# Reading a minibinder's interface with a MarR-type protein

A phenylalanine on a target helix, flanked by a cysteine, a tyrosine and a leucine, marks this site on an HTH marR-type domain-containing protein from Pseudomonadota.

Target sequence: METNDPARLDDMLCFAVYSTGLAFNRLYKRLLDQLGLTYPQYIAILALAQKDGQSVSELGDQLFLESNTLTPLIKRLEAAGLVSRRRDSADERVVRVDLTERGRALLADLQCVPEEVAKAAGITLDQLHAMQDGLAALRTNLRAGE

Starting minibinder sequence: MSVEELKAEIEAKFEKLYRVIDESKDPSKMLRESKEIAKEIQKLINELPEEAQEEYEELKGPLAEIIEFGEAEEARAAQ

The two are predicted to dock like this:
């Protein structure tokens, strides 16, 4: 795909973003199926591991998930015994989510995932982290022009 | 077809999709073929029981975008 047509290059860049994203999602699905998790469940557990007791709204903002997607996901995690929901002590309208002991125990099983992703991508773990940093910076710049 | 057989076929179609993306030297053909394979994947996902479809939820958006690129390419080529 080597072309100097600017409109064609824009199409190829956007296509590359979506097709690469699809490849990542497919890889994560294969890895996480062995652990009984979907990708949104995986990132939700990681988010709670960093900061437990988040509200559903805070978790949705962090994960870029709408509440109509997030609420069923949290209900499935609760049914699996990995999280629990509670009303906030200061504001009963706020639902907070905590990892259970079973949820925290699962984190040990998840520690292999970043290394397996780097291996499948043909890069080192350090290169994967550098790529993550580069993508975050790109996303910040793209959003600043909104 | 069983759920396992459907999932295996979905995986095979993804492999075909990435071969087309990676190996084609003709961008227009690549976009059109990628569209057709993505549509086949969507059809297979839709044949799964609803619970099994949830496992593929994150892939539906990207597949739809790949289809749109193929549609746009076909419209451009028709002009």
């Amino acid at each position: 795909m080597e072309t100097n047509d600017p409109a064609r290059l824009d199409d190829m860049l956007c296509f590359a973003v979506y097709s690469t994203g699809l490849a990542f999602n497919r890889l994560y699905k294969r890895l996480l199926d062995q652990l009984g998790l979907t990708y949104p469940q995986y990132i939700a557990i990681l988010a709670l591991a960093q900061k437990d007791g988040q509200s559903v709204s805070e978790l949705g903002d962090q994960l870029f998930l709408e509440s109509n997607t997030l609420t069923p996901l949290i209900k499935r995690l609760e049914a699996a015994g990995l999280v629990s929901r509670r009303r906030d002590s200061a504001d009963e309208r706020v639902v907070r989510v905590d990892l259970t002991e079973r949820g925290r125990a699962l984190l040990a099983d998840l520690q292999c995932v970043p290394e397996e992703v780097a291996k499948a991508a043909g890069i080192t773990l350090d290169q994967l982290h550098a790529m993550q940093d580069g993508l975050a910076a790109l996303r910040t710049n793209l959003r600043a022009g909104e | 077809m069983s759920v396992e057989e459907l999932k295996a076929e979905i995986e095979a179609k993804f492999e075909k999709l990435y071969r087309v993306i990676d190996e084609s030297k003709d961008p227009s053909k690549m976009l059109r073929e990628s569209k057709e394979i993505a549509k086949e994947i969507q059809k297979l996902i839709n044949e799964l029981p609803e619970e099994a479809q949830e496992e593929y939820e994150e892939l539906k958006g990207p597949l739809a975008e790949i289809i749109e690129f193929g549609e746009a390419e076909e419209a451009r080529a028709a002009q």

Every verdict on binding here comes from a predicted score, and the structures too are computed rather than measured.

The binder has 79 residues in three helices. At the start, its I21, M30, L31, I66 and F69 surround target F15, while its F14, Y18, L59, P62 and L63 gather around target L22. Salt bridges, including those to target R26 and K29, border this nonpolar strip. Each variant is made from, and compared with, the best design so far.

## 1. P62->F

What does P62->F do in the binder's third helix? It is predicted to impair binding. The proline rests against target L22, and with phenylalanine there the complex cannot be modelled with confidence. The larger ring may not fit.

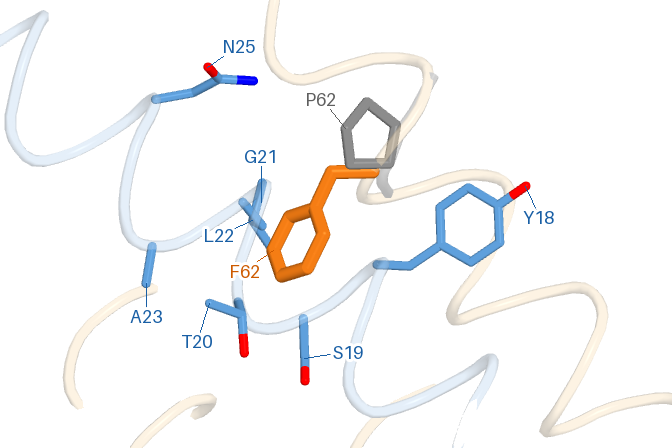
P62->F overlaid on the earlier pose near target Y18, L22 and N25, with the old side chain gray, the new one orange and target residues blue. Throughout, dashed lines are the polar contacts of just the one model drawn; the description keeps to bonds found in a majority of the models.

## 2. L63->I

How does the neighboring mutation L63->I fare? It is predicted to be neutral and is not kept. Both isomers touch target L22. Elsewhere, binder E54 gains packing against target R76, while the binder's own R76 loses its salt bridge to target D11.

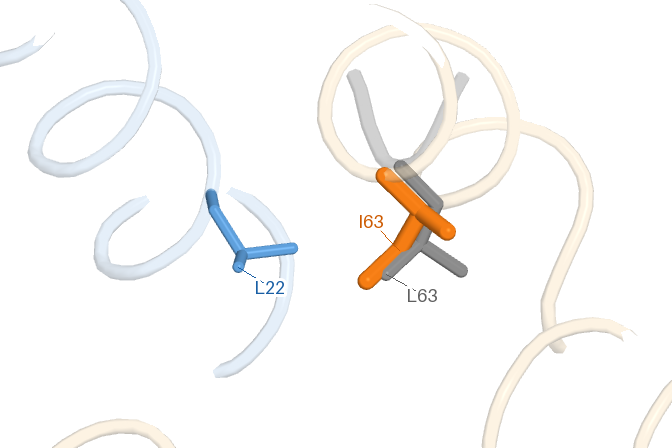
L63->I beside target L22.

## 3. Y18->H/L59->E

What follows from Y18->H/L59->E, in the first and third helices? The score is about level, so the starting design stays. Histidine still contacts target L22 and A23 but lacks the tyrosine's hydrogen bond to the A23 backbone. Glutamate keeps target L22 and trades contact with N25 for a salt bridge to R26. A loss and a gain may cancel.

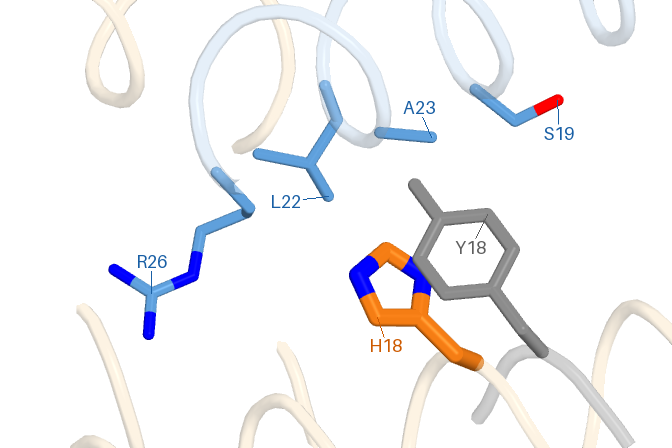
Y18->H with target S19, L22, A23 and R26.

## 4. F69->L

Does F69->L, further along the third helix, make a difference? It is computed to be neutral and is set aside. Leucine retains contact with target D11, C14 and F15 but no longer reaches target Y18. New contacts elsewhere, such as binder S34 with target F15, may compensate.

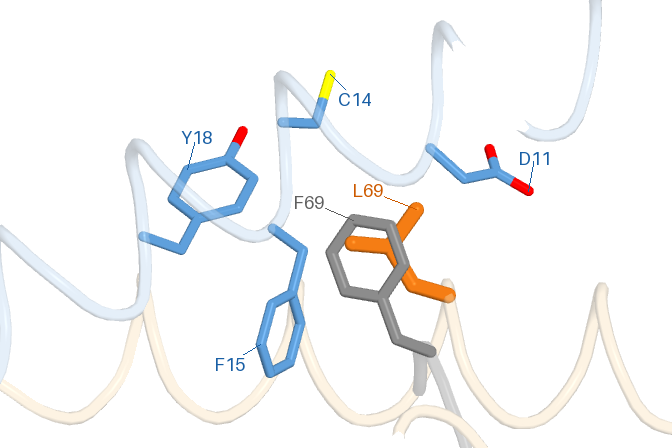
F69->L with target D11, C14, F15 and Y18.

## 5. P62->D/L63->F

What is the effect of P62->D/L63->F? The pair is predicted to be strongly deleterious. Both original residues lie against target L22, and the variant has no reliable docked arrangement. A charge beside that leucine, extra bulk, or both could be responsible.

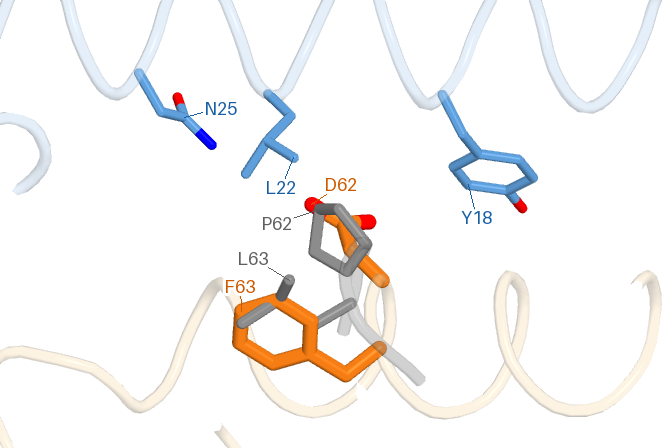
P62->D/L63->F with target Y18, L22 and N25.

## 6. E11->L/E65->D

How does E11->L/E65->D compare? It is far inferior by the score. Binder E11, in the first helix, forms a salt bridge with target R26, and binder E65 leans on target Y18. Leucine cannot form that bridge and aspartate has less reach, but the variant's placement is uncertain and neither mutation can be singled out.

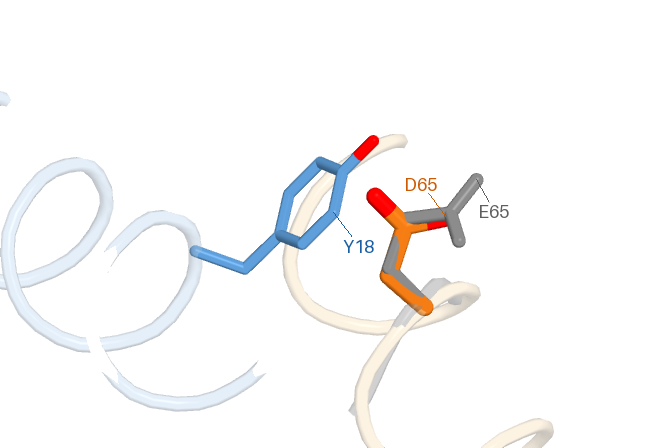
E65->D overlaid on the earlier pose beside target Y18.

## 7. L59->D

What happens with L59->D? It is predicted to improve binding, and this variant becomes the best design so far. Leucine touches target L22 and N25; aspartate stays against L22 and adds a salt bridge to target R26. A short acid plausibly suits this boundary between nonpolar and basic surface. Glutamate makes the same bridge in variant 3 without a net gain, though alongside a second mutation.

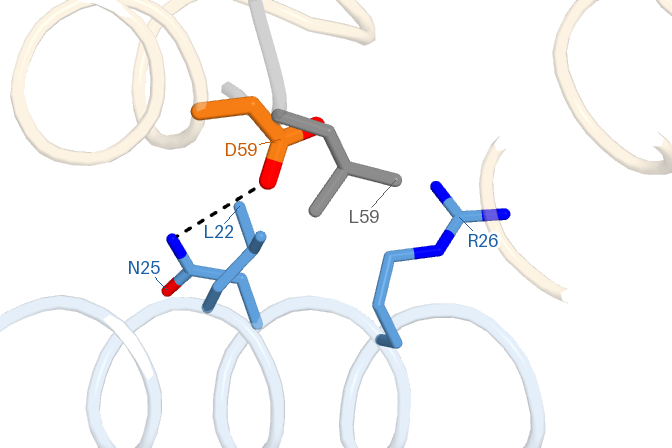
L59->D with target L22, N25 and R26.

## 8. S34->A

With binder D59 in place, what does S34->A do in the second helix? The prediction is essentially unchanged, and serine stays. Either side chain only grazes target F15. Contacts gained elsewhere, including a salt bridge from binder D59 to target K29, bring no clear advantage.

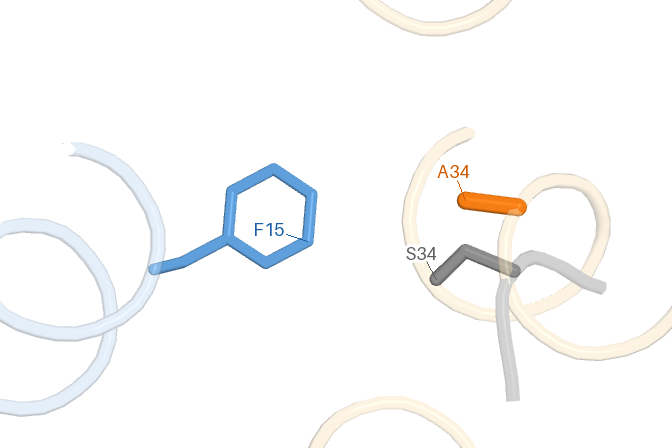
S34->A near target F15.

## 9. L63->I

How does L63->I behave on the design carrying D59? Here it is computed to be unfavorable. Isoleucine still meets target L22, while binder F69 loses contact with target D11 and binder M30 gains target M12. These shifts do not clearly explain the result, but variant 2 shows that one mutation can rank differently in different backgrounds.

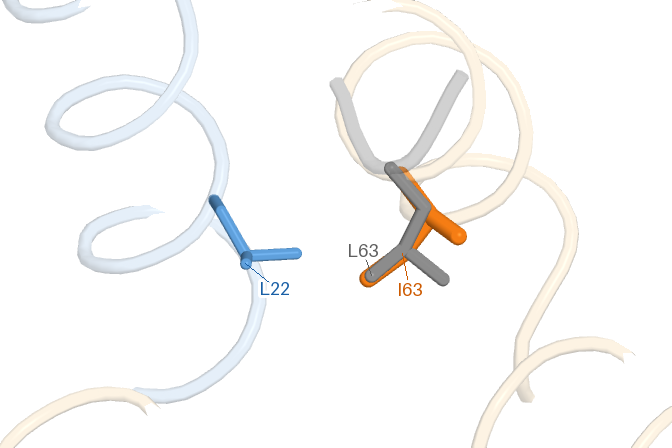
L63->I next to target L22.

## 10. E65->F

What comes of E65->F in the third helix? The variant is inferior by the score. Phenylalanine lies against target Y18, as glutamate does, and binder F69 again loses target D11. The aromatic ring finds no new partner, though the contacts leave the cause of the decline unclear.

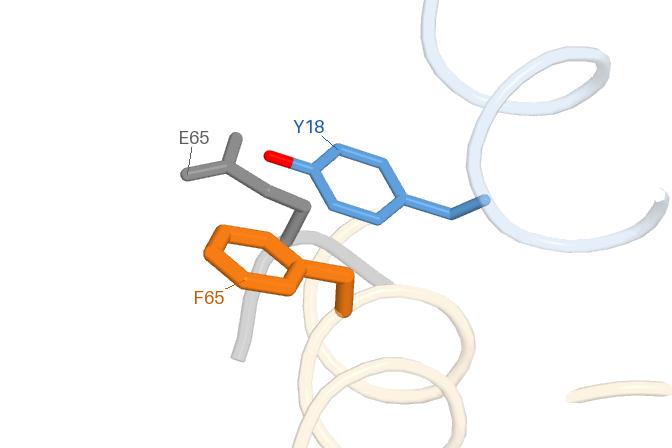
E65->F beside target Y18.

## 11. I66->Y

And I66->Y, one position along? It is predicted to impair binding severely. Isoleucine belongs to the cluster around target F15, and the tyrosine variant yields no trustworthy model of the complex. A longer ring with a polar tip probably fits this cluster poorly.

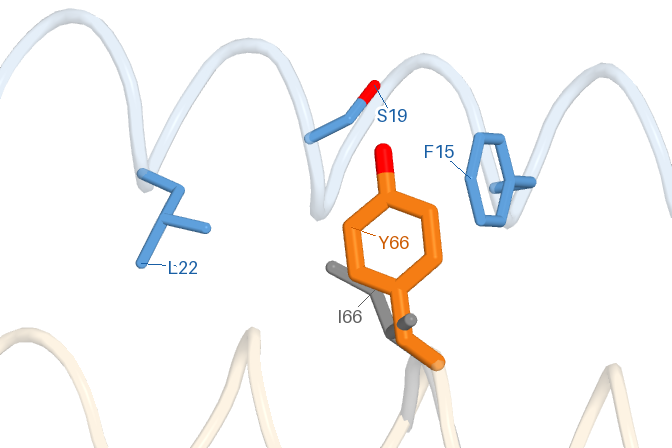
I66->Y overlaid on the earlier pose with target F15, S19 and L22.

## 12. F14->W

How does the design respond to F14->W in the first helix? The mutation is computed to be highly unfavorable. Phenylalanine sits against target L22 and R26, whereas with tryptophan the binder cannot be placed with confidence. The space may accept a single ring but not a fused pair.

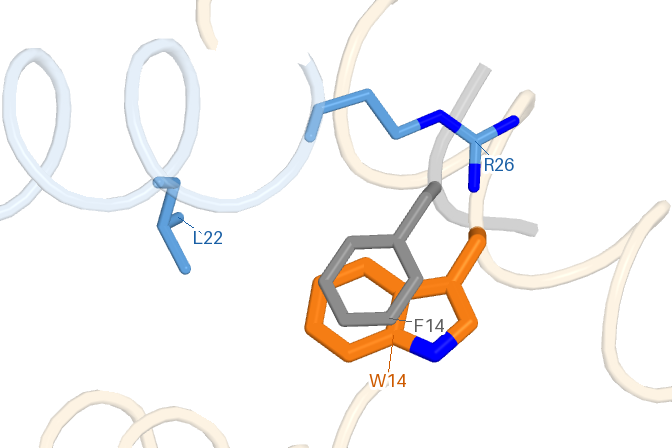
F14->W with target L22 and R26.

## 13. M30->I/A72->K

What does M30->I/A72->K do across the second and third helices? It is predicted to be beneficial, and both mutations are carried forward. Isoleucine touches target F15, as methionine does. Alanine has no consistent partner, but lysine reaches target D11 to form a salt bridge. That charge pair is a tempting explanation, yet neither mutation is tested alone, and binder P27 and S34 also gain contacts with target M12 and F15, respectively.

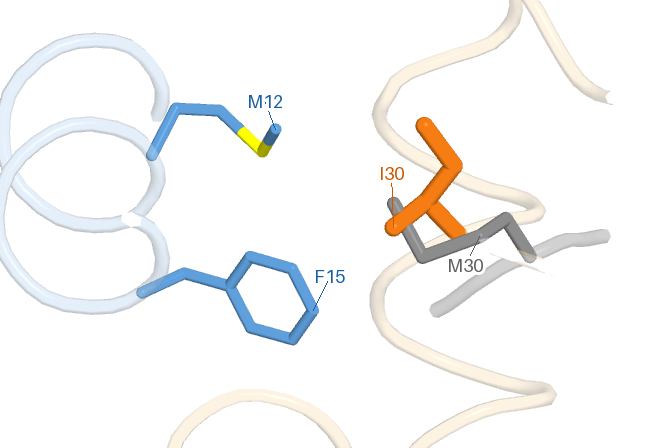
M30->I with target M12 and F15.

## 14. Y18->E/D59->E

Where does Y18->E/D59->E rank? By the score, it is inferior to the best design so far. The binder's tyrosine touches target L22 and A23 and hydrogen-bonds to the backbone of S19 and A23, while glutamate there holds no lasting contact. At binder position 59, the longer acid keeps the bridge to target R26 but loses a hydrogen bond to target N25. The binder also shifts, and its E54 loses hydrogen bonds to target T38 and Q41. Either mutation could contribute.

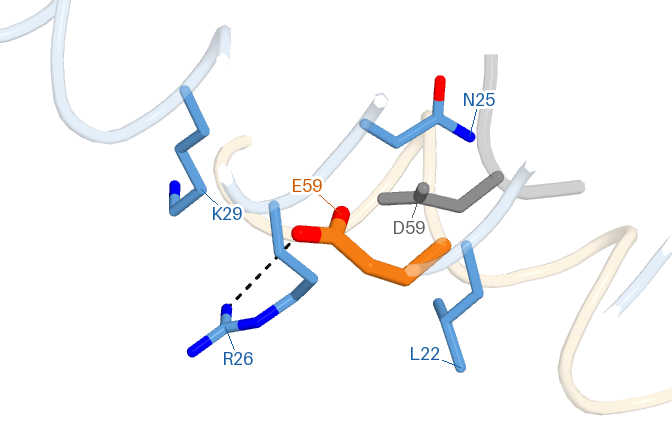
D59->E with target L22, N25, R26 and K29.

## 15. E58->F

What results from E58->F in the third helix? It is computed to be favorable and is kept. Phenylalanine preserves the backbone hydrogen bond to target N25 and the packing against target Y39 and P40, and it also reaches target I43 and L65. This largely nonpolar patch likely suits a ring better than a carboxylate. Unlike the same substitution in variant 10, this one finds additional partners.

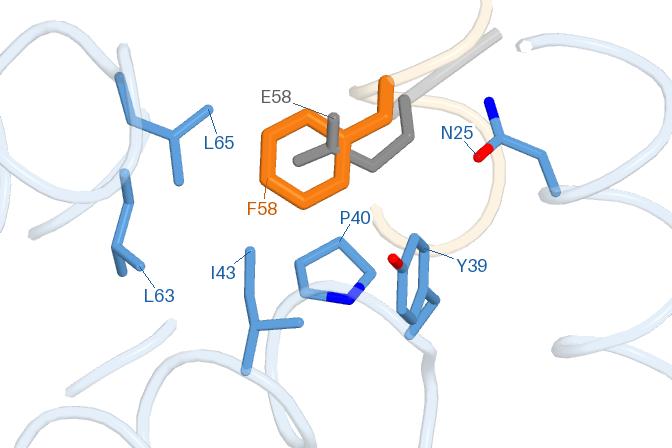
E58->F with target N25, Y39, P40, I43 and L65.

## 16. P62->F

With F58 now a helical turn away, how does the binder take P62->F? The mutation is predicted to be strongly deleterious. Proline nestles against target Y18 and L22, whereas phenylalanine meets target N25 in a displaced complex. Binder F14 leaves target L22 and R26, and binder E11 loses its bridge to R26, although binder D22 gains one. Together with variant 1, this suggests that a large ring cannot fit here without moving the binder.

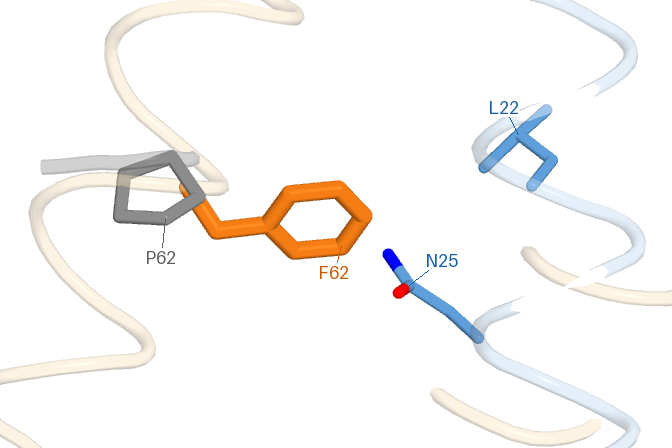
P62->F near target L22 and N25, with the earlier binder overlaid on the new pose.

## 17. Y18->L/I30->M

What is the outcome of Y18->L/I30->M? The pair is predicted to improve binding, and both mutations are kept. Leucine touches only target A23, giving up the tyrosine's backbone hydrogen bonds and its packing against target S19 and L22. The restored methionine stays on target F15. Binder I21, D59 and K72 gain packing against target S19, N25 and D11, respectively, while the second helix loses some contact with target M12 and F15. These mixed changes do not readily explain the gain or assign it to one mutation.

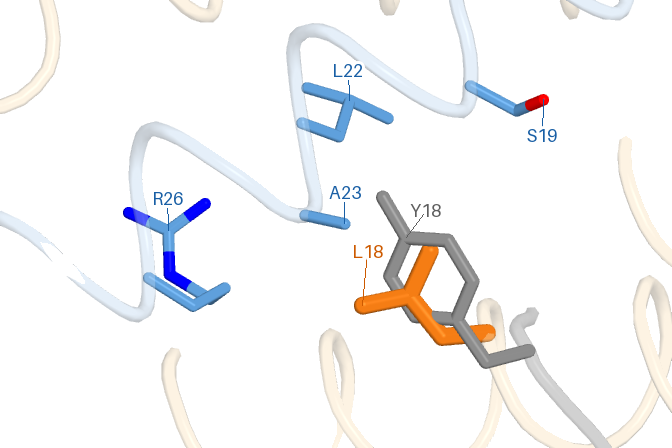
Y18->L with target S19, L22, A23 and R26.

## The resulting design and the target's preferences

Variant 17 is the best overall. It differs from the start by Y18->L/E58->F/L59->D/A72->K, is far superior to it by the score, and has a confidently predicted interface.

Final sequence: MSVEELKAEIEAKFEKLLRVIDESKDPSKMLRESKEIAKEIQKLINELPEEAQEEYEFDKGPLAEIIEFGEKEEARAAQ

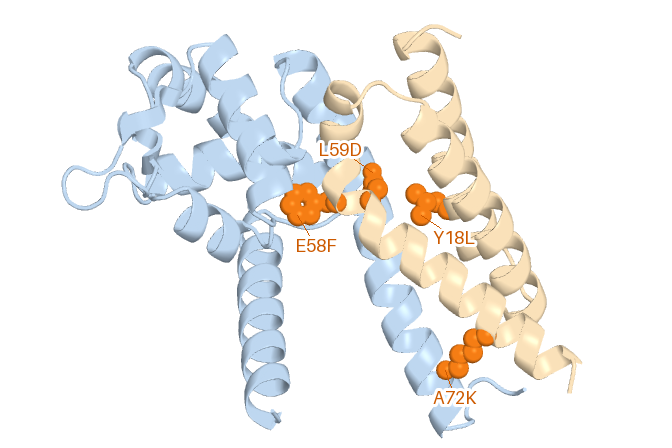
The whole final complex, with the target pale blue, the binder pale orange and side chains that differ from the start as orange spheres.

The predictions favor a closely fitted nonpolar center: binder I21, M30, L31, I66 and F69 around target F15, and binder F14 and a compact P62 against target L22. Leucine is tolerated at binder position 69, as is alanine at 34.

Around that center, the clearest computed preferences are for aspartate at binder position 59, facing target N25 and R26, and phenylalanine at 58, against target Y39, P40, I43 and L65. Lysine at 72, opposite target D11, and leucine at 18, against target A23, are supported only as parts of paired mutations. Binder E11, E54, E55 and E73 supply salt bridges to target R26, R76, K29 and R8, respectively.

The predictions disfavor bulkier aromatic side chains at binder positions 14, 62, 65 and 66, and isoleucine at 63 once D59 is present. They also argue against the combinations P62->D/L63->F, E11->L/E65->D and Y18->E/D59->E. Overall, they favor preserving the central fit while matching the charges and the nonpolar patch at its edges.